An aspartate on a strand of MraZ, a transcriptional regulator from Paracoccaceae, lay at the heart of the site recognized by a starting nanobody, flanked by hydrophobic side chains. All structures and binding effects described here were computed rather than measured.

MraZ target: MARRFRGESDHKVDAKGRVSIPASFRRVIEACDPEWTEGLPPRLIIVYGGATRNYLEGFTIEAMDEVDEKIARLPRASGRRRAMERLYSAQVIDTVVDETGRIVLPAKLREKIGLTNMAKFVASGDTFEIWEPDAYDASIEAYGDEDFDPNVDPSIYLDGDYD

Starting nanobody: QVQLQESGGGSVQAGGSLKLSCAASGRTFSRYAMGWFRQAPGQDREFVATISWSGRTDYADSVKGRFTISRDNAKNTGYLQMNSLKPEDTAVYYCAALEDVFSQEEDEAEYWGQGTQVTVSS

Predicted starting complex, target first:
């Protein structure tokens, strides 16, 4: 229950790439770190890969363990497994939330998503996303495909609409 | 809150090997990335290697293939195995606690050790 992220917010990024995360996000990260105890920085993993992604994705230890289990079920020689390993094993950083509630975003990661002085944290279920704020707004406007209309209240999808 | 103590420095002939150790105090060390930097006389401190809390590593190009960084979180200790040493590797070597594996600049370290001298004679 305390293992899902909720909410969105904008936070300042300093010249070294330090940024405070939402306090509620920190609590989820702590709850999903099996080795965490009070006084330790909780661990998280940031996925920075994906050629078409304009965002970073933050994983709890438990969420990444689930991804690792799914990858392990794929055939060792398959292209799908290699692509997933590149994204979720290779193109990541392992980091922590420090004692002051901040994470460090290295320049390489900030450059990839066009981040300068503001970051938007966006909940996405058992993971969260870090965006440049204007890029996030643009991504919402670029929704719209065959099976999704951004102008319709999305709560209709909770009812299992079949047509 | 973290104190770092290097050991294992000394003098060696070119082509030789040394293993440096970095003993840490404080329960939070296992959550930091750890790195080695070095400083030759009259030069800035330069990046050598880093290792994350999960064991991911990065190396300066000048040491790739010759040096191996490792850590033992149960012993609160990091290591730098230096093989095929060259006179150019002569420097004071510093252990650092870092926020992440991409930290390669002196001002990105949270904590420093006092340094240990490595001298490689030709």
């Amino acid at each position: 229950m305390a293992r899902r992220f909720r909410g969105e917010s904008d936070h300042k990024v300093d010249a070294k790439g330090r940024v405070s995360i939402p306090a509620s996000f920190r609590r989820v990260i702590e709850a999903c770190d099996p080795e965490w105890t009070e006084g330790l920085p909780p661990r998280l993993i940031i996925v920075y890969g994906g050629a078409t992604r304009n965002y970073l994705e933050g994983f709890t230890i438990e969420a990444m363990d689930e991804v690792d289990e799914k990858i392990a079920r794929l055939p060792r020689a398959s292209g799908r497994r290699r692509a997933m390993e590149r994204l979720y094993s290779a193109q990541v950083i392992d980091t922590v939330v420090d004692e002051t509630g901040r994470i460090v975003l290295p320049a390489k990661l900030r450059e990839k998503i066009g981040l300068t002085n503001m970051a938007k944290f966006v909940a996405s279920g058992d993971t969260f996303e870090i965006w440049e704020p204007d890029a996030y707004d643009a991504s919402i406007e670029a929704y719209g495909d065959e099976d999704f209309d951004p102008n319709v209240d999305p709560s209709i999808y909770l009812d299992g609409d079949y047509d | 809150q973290v104190q770092l103590q290097e050991s294992g420095g000394g003098s060696v002939q070119a082509g030789g090997s040394l293993k440096l150790s970095c003993a840490a105090s404080g329960r939070t060390f296992s959550r930091y990335a750890m790195g080695w930097f070095r400083q030759a006389p009259g030069q800035d401190r330069e990046f050598v290697a880093t290792i994350s809390w999960s064991g991911r590593t990065d190396y300066a190009d000048s040491v790739k293939g010759r040096f191996t960084i490792s850590r033992d979180n149960a012993k609160n200790t990091g290591y730098l195995q230096m093989n095929s040493l060259k006179p150019e590797d002569t420097a004071v070597y510093y252990c650092a606690a870092l926020e992440d594996v991409f930290s390669q600049e002196e001002d990105e370290a949270e904590y420093w050790g006092q340094g240990t001298q490595v001298t490689v004679s030709s």

Numbering runs sequentially along each chain, not by an antibody scheme. That aspartate, target Asp94, met the binder's CDR2 loop, while CDR1 lay near target Pro41 and CDR3 near target Val104. Each candidate carried substitutions in the binder and was compared with the template, the best design so far.

## Candidate 1: p.Asp100Lys

Binder Asp100, in CDR3, only grazed target Val104 and Pro106. Reversing its charge was expected to reduce affinity. The candidate could not be placed reliably on MraZ, so no contacts explained the result.

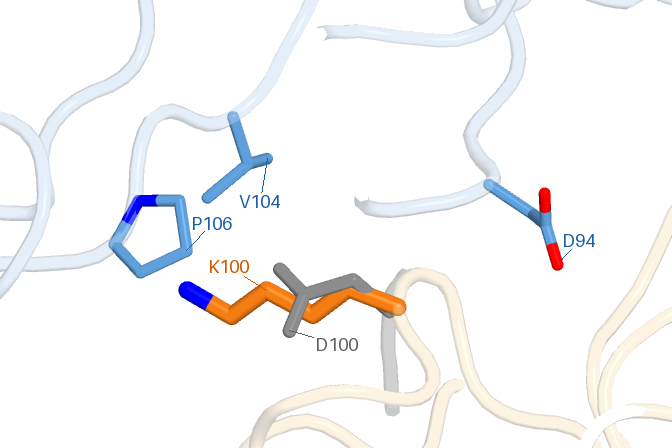
The p.Asp100Lys substitution near target Asp94, Val104 and Pro106, with the old side chain gray, the new one orange and target residues blue. Each close-up shows one of several predicted models, with close polar atoms joined by dashes; some don't hold up in repeat predictions, and the text doesn't count them.

## Candidate 2: p.Arg56Lys

In CDR2, Arg56 hydrogen-bonded to the backbone of target Ser89, Ala90 and Val92. Lysine was predicted to be tolerated, without improving on the template. It kept the Ser89 bond and rested against Val92, suggesting that another long, positive donor could serve these backbone carbonyls.

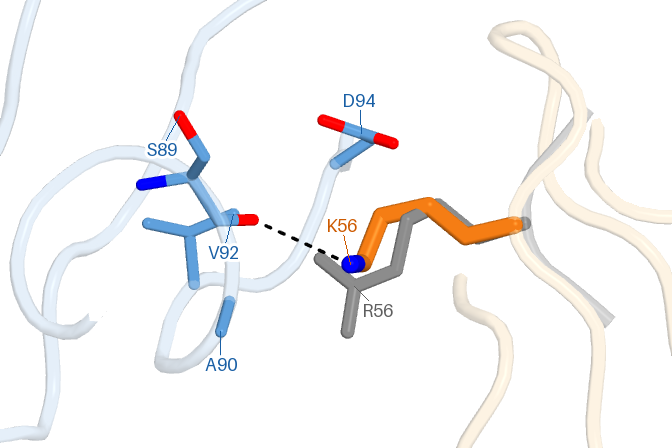
The p.Arg56Lys substitution beside target Ser89, Ala90 and Val92.

## Candidate 3: p.Glu99Pro

The binder's Glu99, in CDR3, touched target Val104 and sat near the like charge of target Asp98. Proline was expected to enhance affinity greatly, and this candidate became the template.

Pro99 retained the Val104 contact and formed a backbone hydrogen bond to target Thr95. Binder Tyr32 gained contacts with target Pro41 and Val96, although a few others in CDR1 and CDR2 lapsed. Proline probably helped both by removing repulsion and by stiffening the loop in a suitable shape.

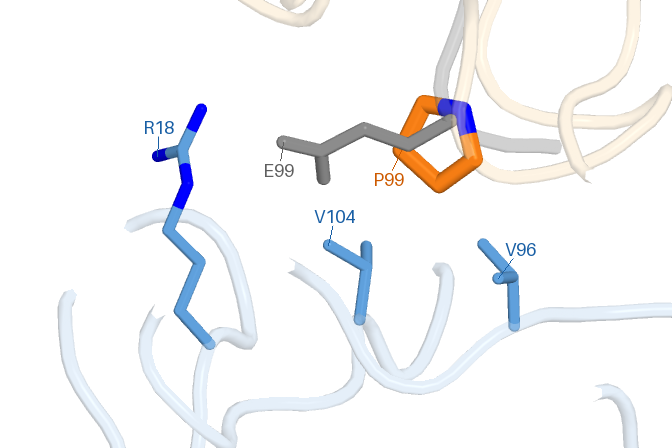
The p.Glu99Pro substitution with target Arg18, Val96 and Val104.

## Candidate 4: p.Arg31Phe

Arg31 of CDR1 formed a salt bridge with target Asp33, hydrogen-bonded to the Pro41 backbone, and lay against Pro41 and the similarly charged Arg43. The prediction for phenylalanine was damaging. Its ring touched target Glu35, Trp36, Leu40, Pro41 and Arg43, but broader packing apparently could not repay the lost polar bonds.

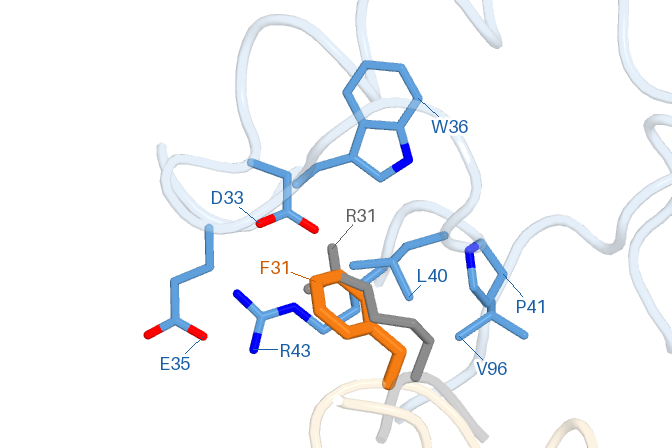
The p.Arg31Phe substitution among target Asp33, Trp36, Leu40, Pro41 and Arg43.

## Candidate 5: p.Ser54His/p.Tyr111Asp

Ser54 in CDR2 hydrogen-bonded to target Asp94, and Tyr111 in CDR3 to the target's Glu99. Together, the substitutions were predicted to be severely damaging. His54 still bonded to Asp94, but Asp111 made no lasting contact, and binder Trp53 lost its bond to target Thr95. Either histidine's bulk or the loss of tyrosine could have been responsible.

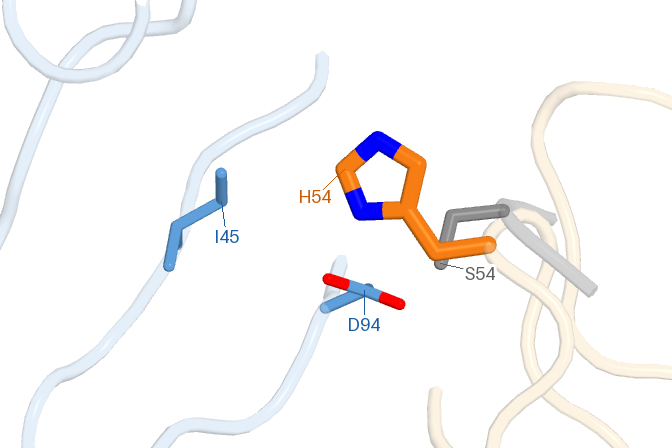
The p.Ser54His substitution near target Ile45 and Asp94.

## Candidate 6: p.Phe102Leu

Phe102 of CDR3 nestled among target Tyr48, Ile93, Pro106, Lys108 and Leu109. With leucine there, affinity was expected to fall. Leu102 reached only Ile93 and Pro106, so the smaller side chain probably left this largely hydrophobic patch underfilled.

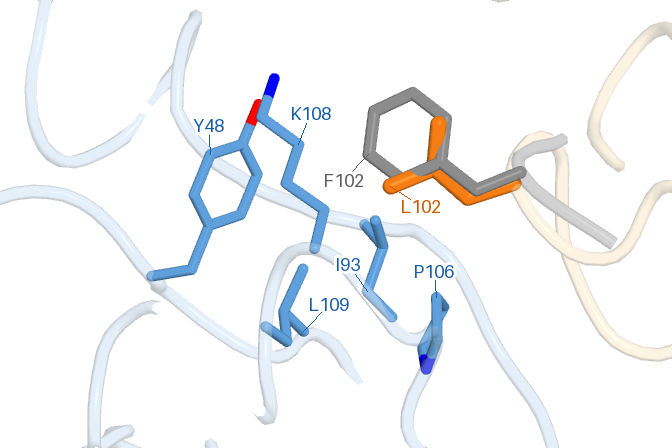
The p.Phe102Leu substitution among target Tyr48, Ile93, Pro106, Lys108 and Leu109.

## Candidate 7: p.Arg31Trp/p.Pro99Leu

Binder Arg31 supplied the salt bridge to target Asp33, while Pro99 engaged target Thr95 and Val104. This pair was expected to reduce affinity sharply. No dependable binding arrangement emerged, and the effects of losing the charge and freeing the loop could not be separated.

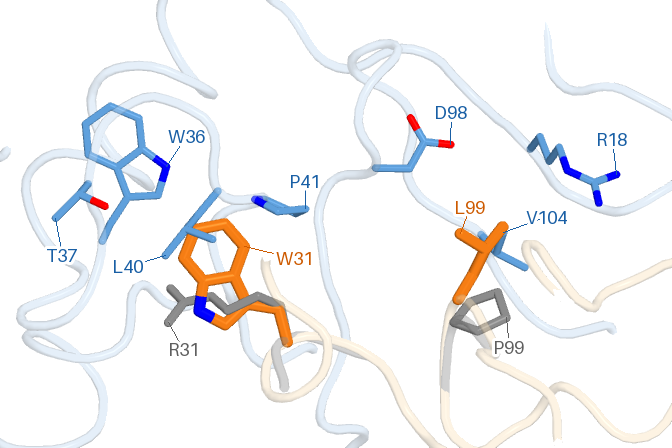
The p.Arg31Trp/p.Pro99Leu variant laid onto the template's pose, near target Trp36, Pro41, Asp98 and Val104.

## Candidate 8: p.Arg27Tyr

In the template, Arg27 of CDR1 leaned on target Leu40. Tyrosine was predicted to be damaging. It found no steady partner, and binder Trp53 lost contact with target Ile45 and Ile61, hinting that the change had shifted the wider interface.

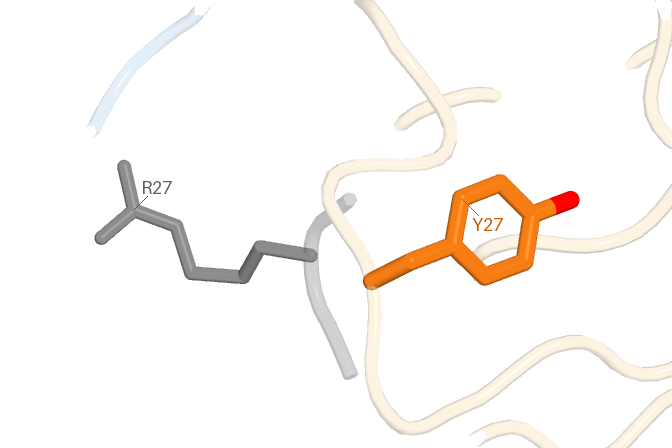
The p.Arg27Tyr substitution, with the old binder laid onto the new pose and no target residue close enough to draw.

## Candidate 9: p.Arg31Thr

Binder Arg31 spanned target Asp33, Pro41 and Arg43. A large drop in affinity was expected with threonine, which touched only Arg43. Short and uncharged, it seemingly offered neither arginine's polar bonds nor the packing that had partly compensated in Phe31.

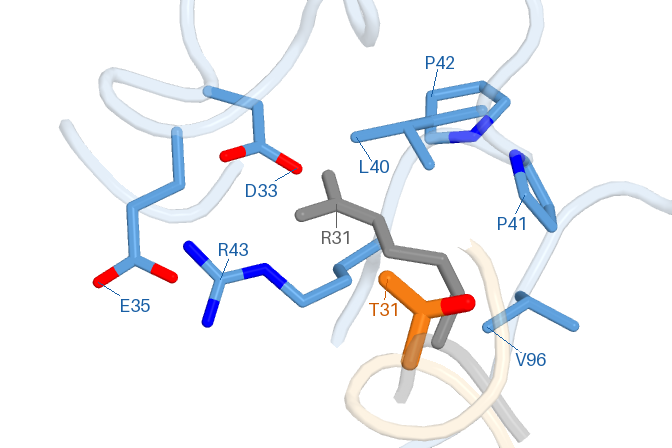
The p.Arg31Thr substitution near target Asp33, Pro41 and Arg43.

## Candidate 10: p.Arg27Tyr/p.Phe102Ile

Binder Arg27 rested on target Leu40, and Phe102 covered the patch from Tyr48 to Leu109. The combination was predicted to be damaging. Tyr27 again lacked a stable contact, Ile102 met only Ile93 and Pro106, and binder Arg31 lost its salt bridge. Since Tyr27 had been unfavorable alone, isoleucine's share remained uncertain.

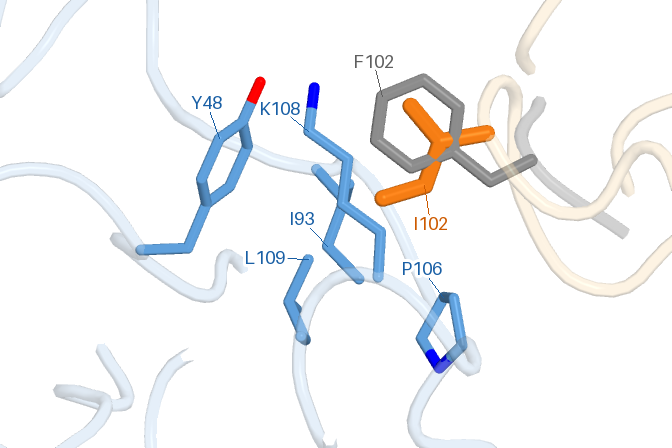
The p.Phe102Ile substitution among target Tyr48, Ile93, Pro106, Lys108 and Leu109.

## Candidate 11: p.Thr28Ile/p.Phe102His

Thr28 of CDR1 touched target Pro41, while Phe102 occupied its hydrophobic patch. Replacing both was expected to reduce affinity markedly. Ile28 added a contact with target Leu40, but His102 kept only Ile93 and Pro106. A smaller, more polar ring plausibly suited the patch poorly, although neither substitution was tested alone.

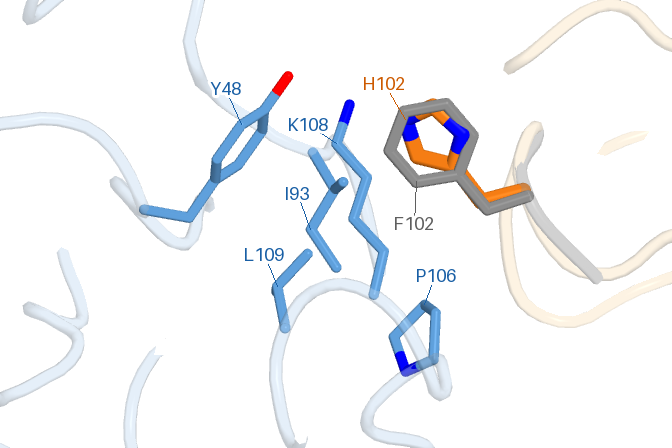
The p.Phe102His substitution among target Tyr48, Ile93, Pro106, Lys108 and Leu109.

## Candidate 12: p.Arg27Ile

Target Leu40 was the only partner of binder Arg27. Isoleucine was predicted to be highly damaging. Like tyrosine, it made no persistent contact, and interactions shifted across the binding loops. Arginine's long, flexible chain may have mattered, but the contacts did not explain so large an effect.

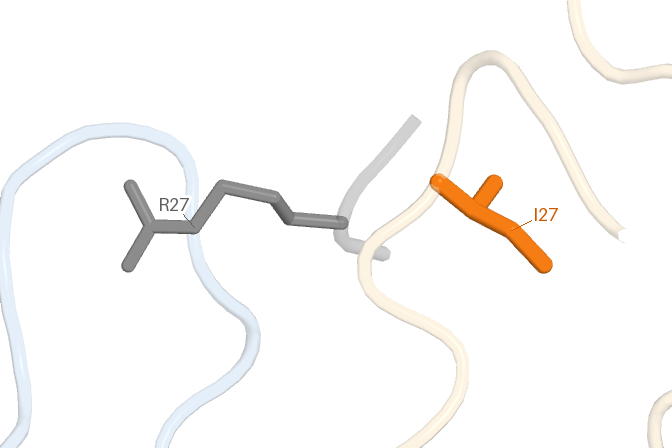
The p.Arg27Ile substitution, with the old binder laid onto the new pose and no target residue near enough to show.

## Candidate 13: p.Ser52Asn/p.Arg56Asp

In CDR2, Ser52 hydrogen-bonded to target Asp94, and Arg56 to the backbone of Ala90 and Val92. Affinity was expected to fall steeply, and the modelled complex was unreliable. Unlike lysine, aspartate could not donate hydrogen bonds to backbone carbonyls, a possible cause, though Asn52 may also have contributed.

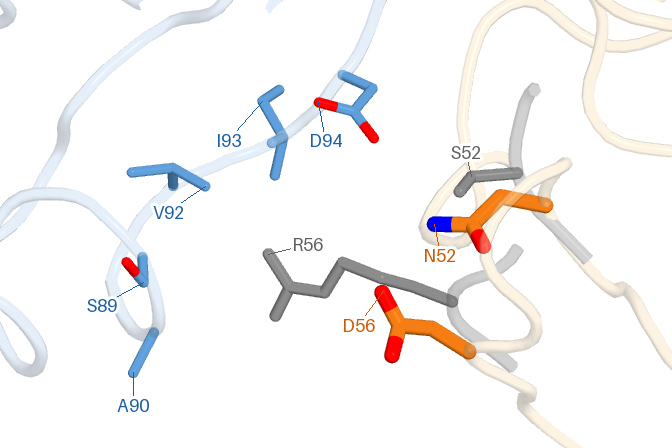
The p.Ser52Asn/p.Arg56Asp substitutions near target Ala90, Val92 and Asp94.

## Candidate 14: p.Arg31Gly/p.Pro99Glu

Binder Arg31 paired with target Asp33, and Pro99 sat against target Thr95 and Val104. The predicted effect of changing both was severely damaging, with no trustworthy placement on MraZ. Glycine removed the salt-bridging side chain and glutamate undid the earlier gain, so both probably played a part.

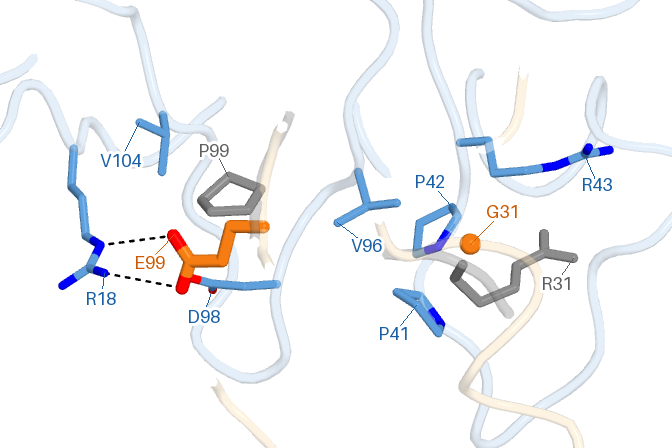
The p.Arg31Gly/p.Pro99Glu substitutions near target Pro41, Arg43, Asp98 and Val104.

## Candidate 15: p.Ser52Asn/p.Trp53Asn

Binder Ser52 bonded to target Asp94. Its neighbor Trp53 lay against target Arg43, Ile45, Ile61 and Asp94 and hydrogen-bonded to the Thr95 backbone. The paired asparagines were expected to reduce affinity greatly, and their position on the target remained uncertain. Losing the broad indole ring was a plausible cause, but Asn52 was never tested separately.

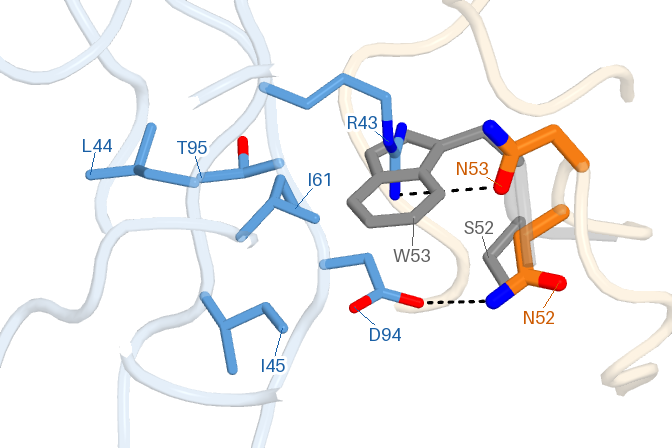
The p.Ser52Asn/p.Trp53Asn substitutions near target Arg43, Ile45, Ile61, Asp94 and Thr95.

## Candidate 16: p.Pro99Arg

Binder Pro99 touched target Val104 and made a backbone hydrogen bond to Thr95. Arginine was predicted to be damaging. It kept Val104 and gained a salt bridge to target Asp98, but lost the Thr95 bond and approached positively charged target Arg18. Backbone shape appeared to matter more here than complementing a nearby charge.

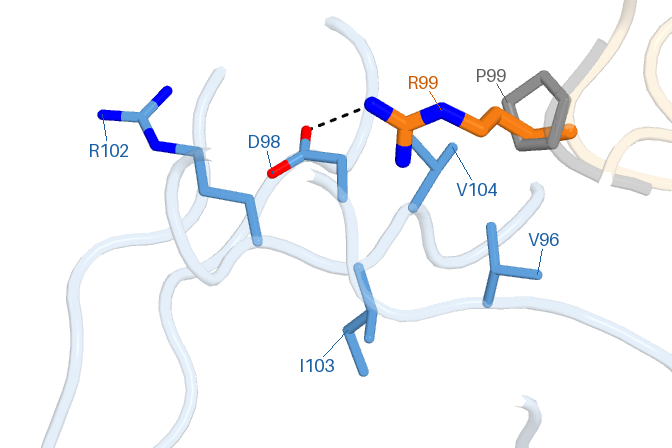
The p.Pro99Arg substitution with target Val96, Asp98 and Val104.

## Candidate 17: p.Asp100Asn/p.Ser103Leu

In the template's CDR3, Asp100 touched target Ile93, and Ser103 merely brushed Val104. This pair was predicted to be strongly advantageous and became the new template.

Asn100 lay against target Ile93 and Thr95, hydrogen-bonding to Thr95 and the Val104 backbone. Leu103 covered target Val104 and Pro106. The neutral amide could donate hydrogen bonds where aspartate could not, and leucine probably buried more hydrophobic surface, but neither could be credited individually.

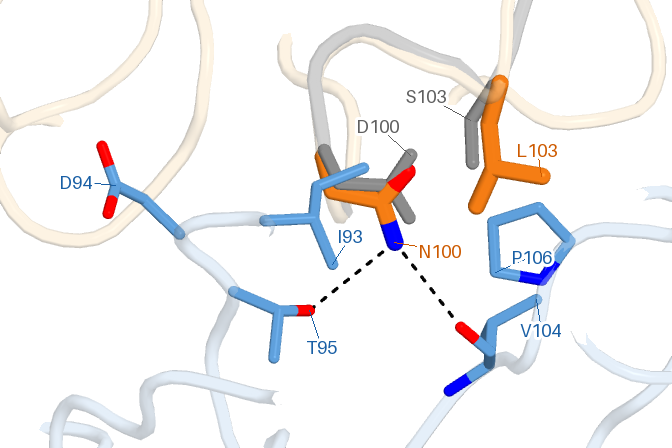
The p.Asp100Asn/p.Ser103Leu substitutions with target Ile93, Thr95, Val104 and Pro106.

## Candidate 18: p.Asp107Glu

Asp107 of CDR3 formed a salt bridge with target Lys16. Glutamate was expected to leave affinity essentially unchanged, so the template was retained. Glu107 scarcely reached Lys16, suggesting that this bridge contributed little.

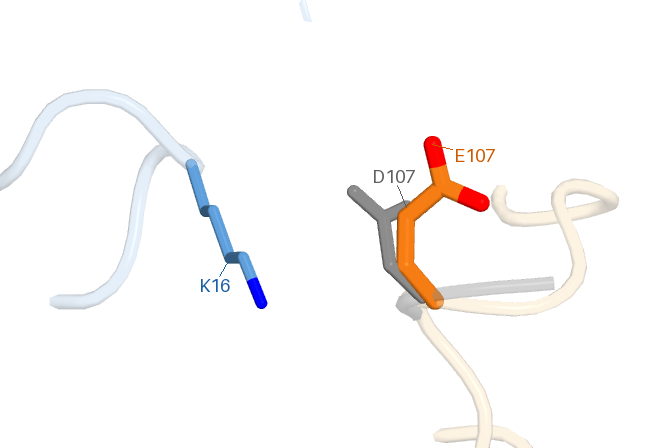
The p.Asp107Glu substitution beside target Lys16.

## The resulting design

The best design was candidate 17, carrying p.Glu99Pro/p.Asp100Asn/p.Ser103Leu. Its interface was modelled with confidence, and it was expected to enhance affinity greatly over the starting nanobody.

Final nanobody: QVQLQESGGGSVQAGGSLKLSCAASGRTFSRYAMGWFRQAPGQDREFVATISWSGRTDYADSVKGRFTISRDNAKNTGYLQMNSLKPEDTAVYYCAALPNVFLQEEDEAEYWGQGTQVTVSS

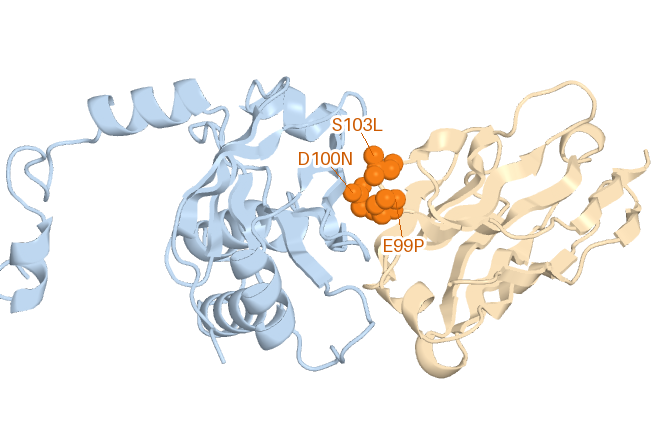
The whole final complex, with the target pale blue, the binder pale orange and the side chains that differ from the start as orange spheres.

## What MraZ wanted from a binder

In CDR3, the predictions favored proline at position 99, followed by a neutral amide at 100 to bond with target Thr95 and Val104, paired with a hydrophobic side chain at 103 over Val104 and Pro106. At 102 they preferred phenylalanine, large enough to reach target Tyr48 and Leu109. Position 107 accepted either acidic residue.

In CDR1, they favored arginine at 31 for target Asp33 and Pro41, and at 27 beside Leu40. In CDR2, the preferred arrangement kept small hydroxyl side chains at 52 and 54 around target Asp94, with tryptophan between them, though these were only changed in combinations. A positive hydrogen-bond donor suited position 56.

The predictions argued against charged residues at 99, lysine at 100, smaller side chains at 102, and trading the CDR1 arginines for hydrophobic bulk.